# Substitutions in a minibinder against a Spirochaetales response regulator receiver

The target was a response regulator receiver from Spirochaetales.

Target sequence: MNSIVILEDHPVMRKGLAAWFAGTGHWQVLGIAADLAEARDLFSEMAALPDILLLDIQLSPHDGKTEDAMGLDLIPWVRERFGKTPPVVVYTQFDDYAHANAALGFGVRGYVCKYRNEEELEAVLHAVLQGKVSIDKAVEPKLKNAAETQKLLTHREAEILRHLRDGQSNKRIASALGISPRTVENLLSRIYYKTGIASRSDLQKI

Starting binder: NEEENMLHADLIYLRWQIYQLKDQIAEVEERMRRRGGSTPEEDEEYADLREDLEDAQEEYAAVKAEFREARQ

All structures and outcomes here were computed by prediction, not measured in an assay.

## M6->Y + A9->L

The M6->Y + A9->L mutant looked like a far worse binder than the parent in the prediction. In the parent's first helix, M6 had packed against target L152, and A9 against target A98 and H99. The mutant could not be placed reliably. Crowding by the larger side chains was a plausible cause, but neither substitution could be singled out.

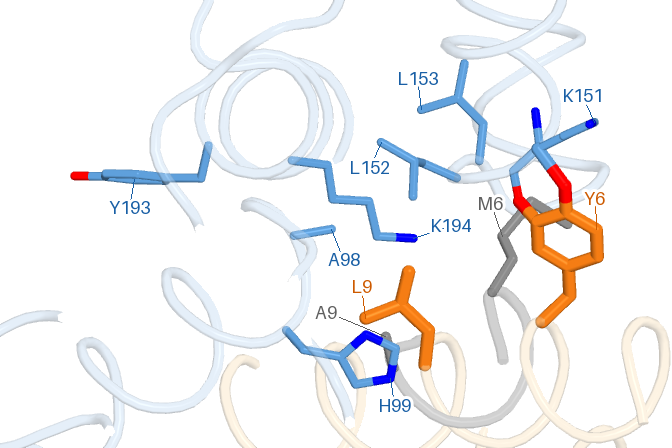
A9->L and M6->Y near target A98, H99, L152 and Y193, with old side chains gray, new ones orange and target residues blue. Dashes in these pictures mark polar contacts in a single prediction; the text goes by what most predictions agree on, which may be fewer bonds.

## Q17->D + D55->E

For Q17->D + D55->E, predicted affinity improved over the parent. Binder Q17 had only grazed target N186, whereas D17 hydrogen-bonded to it and formed a salt bridge with target R182. On the second helix, the longer E55 kept the hydrogen bond to target T183 and also reached I179 and S180. Although binder D48 and D52 lost their salt bridges to target R182, this mutant became the parent.

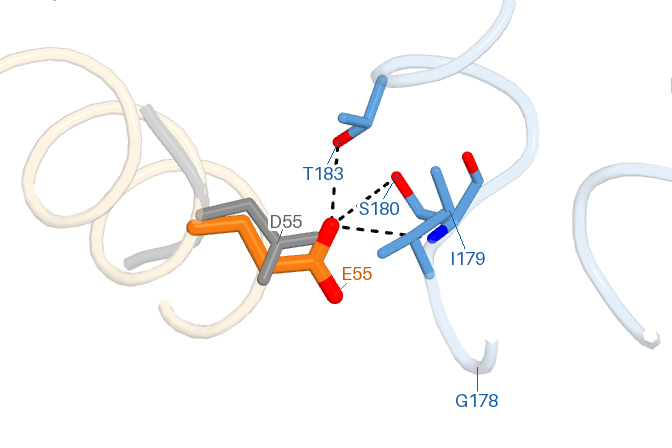
D55->E beside target I179, S180 and T183.

## L14->F + E59->Q

With L14->F + E59->Q, the binder was predicted to grip the target about as well as the parent. F14 packed against target L187 and R190, where leucine had only brushed R190. Neutral Q59 gave up a salt bridge to target R190 and lay against T183 instead. Gain and loss may have cancelled, and neither substitution was kept.

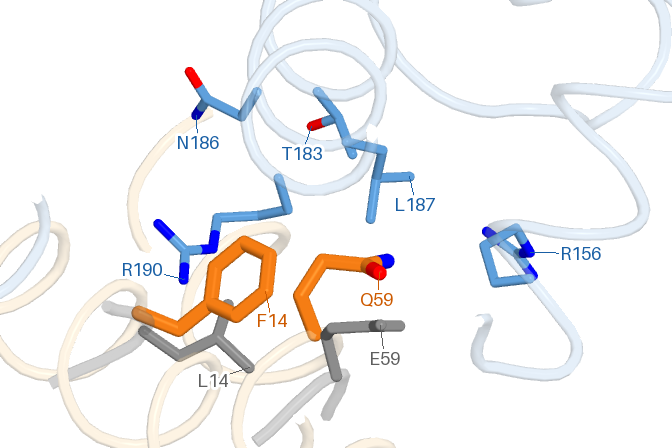
E59->Q and L14->F with target T183, L187 and R190.

## H8->S + L11->P

With H8->S + L11->P in place, modelled binding was far weaker than for the parent, and no dependable pose emerged. Binder H8 had packed against target F94 and H99 and hydrogen-bonded to the latter, while L11 had made only glancing contact with target M70. Serine removed the ring, and proline tends to break helices, so either could have been responsible.

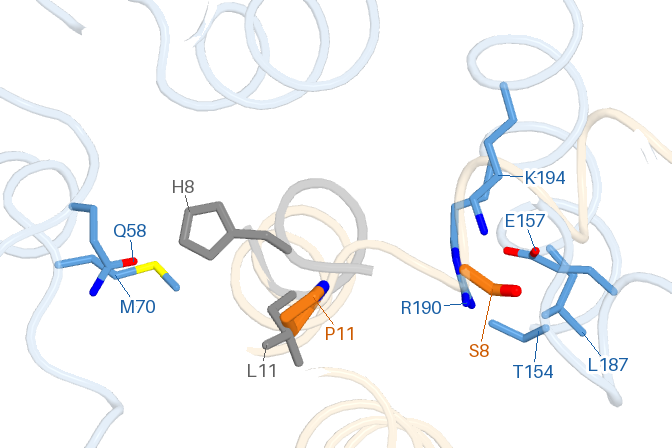
H8->S and L11->P, laid onto the parent's pose, with target residues including Q58, M70 and R190.

## H8->F + D10->Q + K64->R + F67->Y

The H8->F + D10->Q + K64->R + F67->Y mutant looked like a better binder than the parent in the model, and its pose shifted. F8 packed against target Q58 and M70, where histidine had faced F94 and H99. Binder D10 had formed salt bridges with target R190 and K194 but sat near the like-charged E157. Neutral Q10 instead hydrogen-bonded to the target's K151 backbone and packed against L152.

On the second helix, R64 moved a salt bridge from target D68 to E67. Y67 hydrogen-bonded to target Q58 and D68, where phenylalanine had made no lasting contact. The gain could not be assigned to any one substitution, and all four were carried forward.

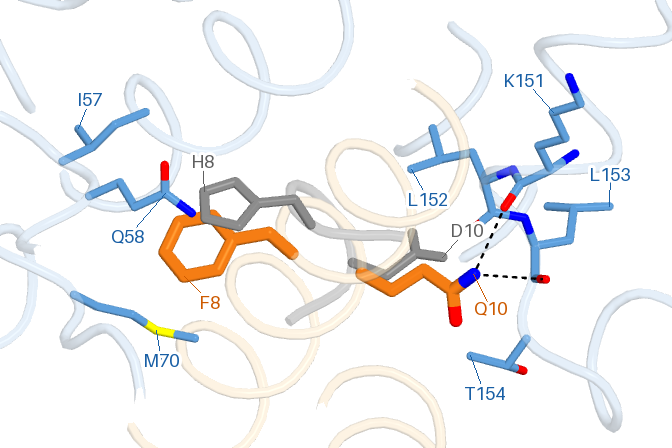
H8->F and D10->Q with target Q58, M70, K151 and L152.

## Q10->E

For Q10->E, predicted affinity fell far below the parent's. Glutamine's contacts with target K151 and L152 disappeared, and glutamate found no stable replacement. The two side chains are similar in size, but only the amide can donate a hydrogen bond to a backbone carbonyl, which probably mattered in the parent's new pose.

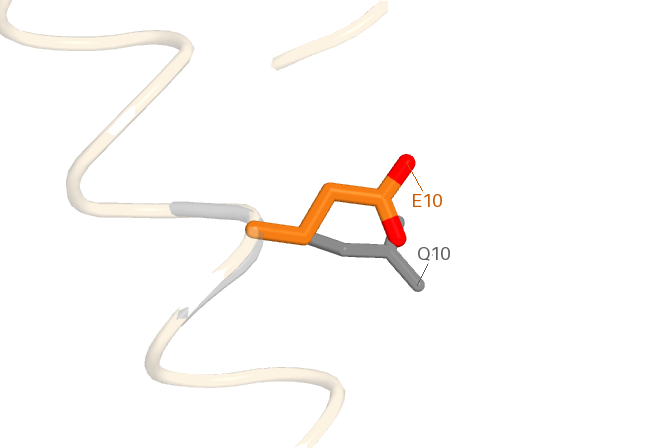
Q10->E, with the parent laid onto the mutant's pose and no target residue close enough to draw.

## W16->L

With W16->L, the binder was expected to grip the target better than the parent. Tryptophan had packed against target G105, F106 and Y193 and hydrogen-bonded to the G105 backbone. Leucine kept only the packing with G105 and F106. These contacts did not explain the gain, though a smaller hydrophobic group may have fitted more easily. This mutant became the parent.

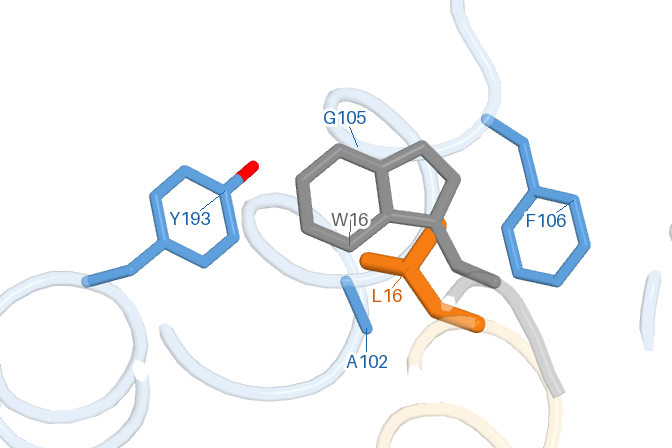
W16->L beside target A102, G105, F106 and Y193.

## Q20->K + E44->Q

With Q20->K + E44->Q in place, computed binding was about the same as for the parent. Binder position 20 skimmed target G105 with either side chain, and position 44 lost only a faint contact with target R182. Both seemed too peripheral for their charge to matter, and the parent stayed.

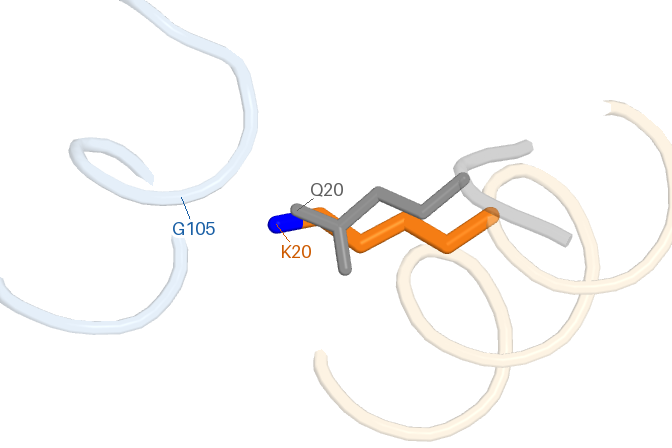
Q20->K beside target G105.

## M6->Y + Q10->V + R15->Y + R71->L

The M6->Y + Q10->V + R15->Y + R71->L mutant was predicted to be a far worse binder than the parent and had no trustworthy pose. It replaced the methionine lying against target E148 and L152, the glutamine bonded to target K151, and the arginine paired with target D73. Binder R71 had scarcely reached target S60. M6->Y had now appeared in two large losses, but never alone, so its role remained uncertain.

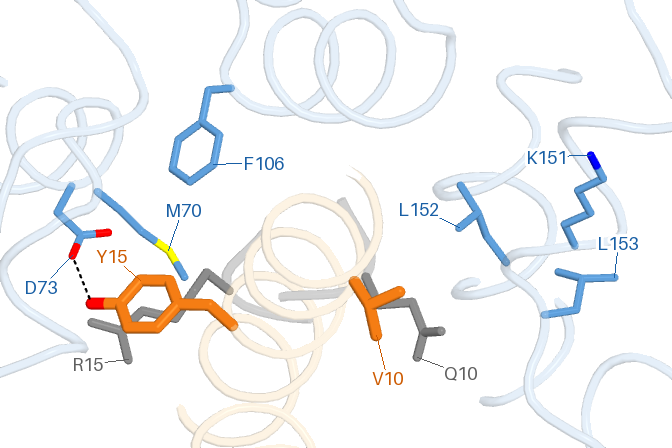
R15->Y and Q10->V with target M70, D73, K151 and L152.

## Q10->S

For Q10->S, predicted affinity diminished relative to the parent. Serine hydrogen-bonded to target K194 but was apparently too short to reach K151 and L152 as glutamine had. Binder E45, D48 and E59 also lost contacts along the second helix.

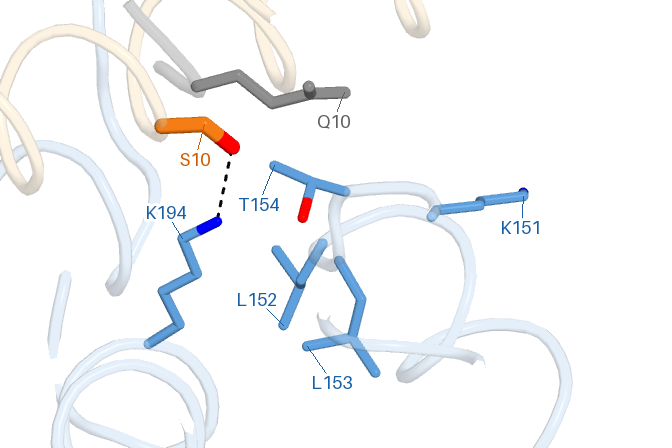
Q10->S near target K151, L152 and K194.

## E45->D

With E45->D, the binder's modelled grip was about the same as the parent's. Glutamate had packed against target R182. Aspartate kept that contact, adding a salt bridge to it and a hydrogen bond to target S180. The extra polar contacts brought no clear benefit, perhaps because they competed with water, and the substitution was not kept.

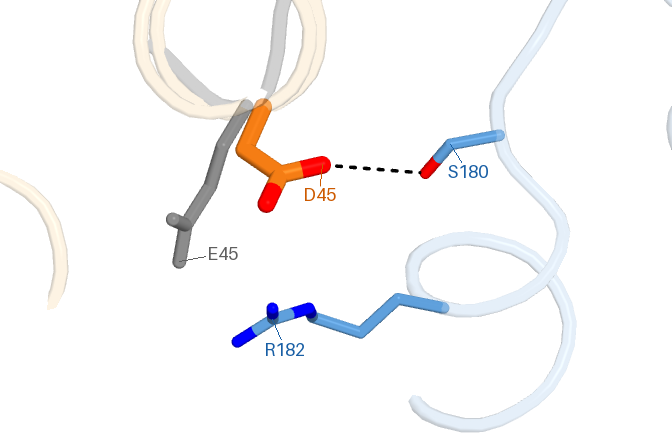
E45->D with target S180 and R182, the parent laid onto the mutant's pose.

## M6->E + E45->D

With M6->E + E45->D in place, predicted binding was weaker than for the parent. The pose shifted: E6 lay against target Y193 rather than E148 and L152, D45 had no stable partner, and binder Q10 lost its backbone hydrogen bond. Since E45->D alone had been neutral, replacing hydrophobic methionine with a charge was the likelier cause.

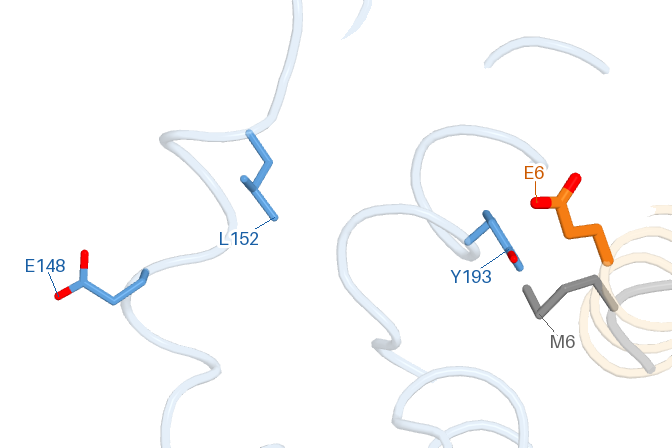
M6->E with target E148, L152 and Y193.

## Y13->F + E45->D

The Y13->F + E45->D mutant looked like a far worse binder than the parent in the prediction. Binder Y13 had hydrogen-bonded to target N101 and the A98 backbone. F13 still packed against target A98, A102, Y193 and K194, but lost both bonds and the L152 contact. D45 formed a salt bridge with target R182, as it had alone, so suspicion fell on the missing hydroxyl.

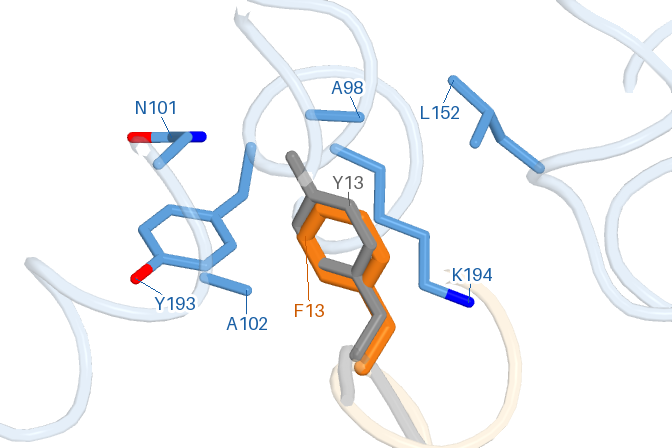
Y13->F among target A98, N101, A102, L152, Y193 and K194.

## R15->L + E41->D

For R15->L + E41->D, computed affinity dropped below the parent's. Binder R15 had packed against target M70 and formed a salt bridge with D73. Leucine touched both, plus target F106, but could not pair with the charge. Binder position 41 made no persistent contact either way, so the lost salt bridge was the likelier explanation.

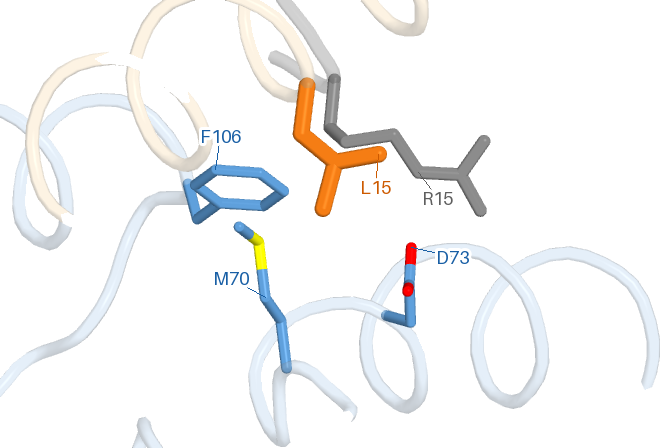
R15->L beside target M70, D73 and F106.

## Y13->F

With Y13->F alone, the binder was predicted to grip the target far worse than the parent. Of tyrosine's contacts, the ring kept only target Y193, and binder I12 and E45 lost their packing against target F106 and R182, respectively. This isolated the hydroxyl, whose hydrogen bonds probably held the ring in place.

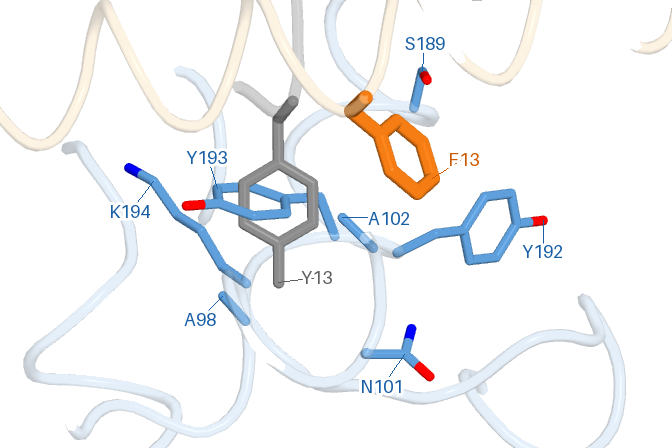
Y13->F with target A98, N101, A102 and Y193.

## What the predictions favored

The best design was the W16->L mutant, which carried H8->F + D10->Q + W16->L + Q17->D + D55->E + K64->R + F67->Y and was predicted to bind far better than the start.

Final binder: NEEENMLFAQLIYLRLDIYQLKDQIAEVEERMRRRGGSTPEEDEEYADLREDLEEAQEEYAAVRAEYREARQ

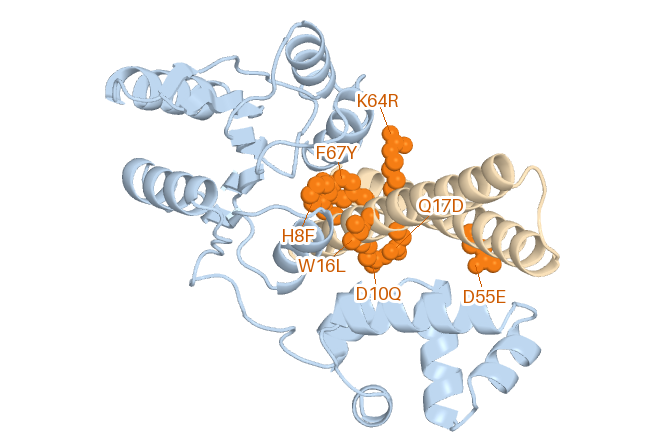
The final complex, with the target pale blue, the binder pale orange and side chains that differ from the start as orange spheres.

The binder's first helix carried most of the interface. The clearest predicted preferences were tyrosine at 13, bonded to target A98 and N101, glutamine at 10, reaching the target's K151 backbone, and leucine over tryptophan at 16, against target G105 and F106. Combined substitutions gave less direct support for methionine at 6 against target L152, phenylalanine at 8 near target M70 and F94, and arginine at 15 opposite target D73. Binder D17, D52 and E55 paired with target R190 and R156 in the final model, although an added salt bridge at position 45 had not helped.

The predictions argued against removing the hydroxyl at 13 or placing glutamate or serine at 10. More tentatively, they disfavored a negative charge at 6, extra bulk at 6 and 9, serine at 8 together with proline at 11, and losing the positive charge at 15.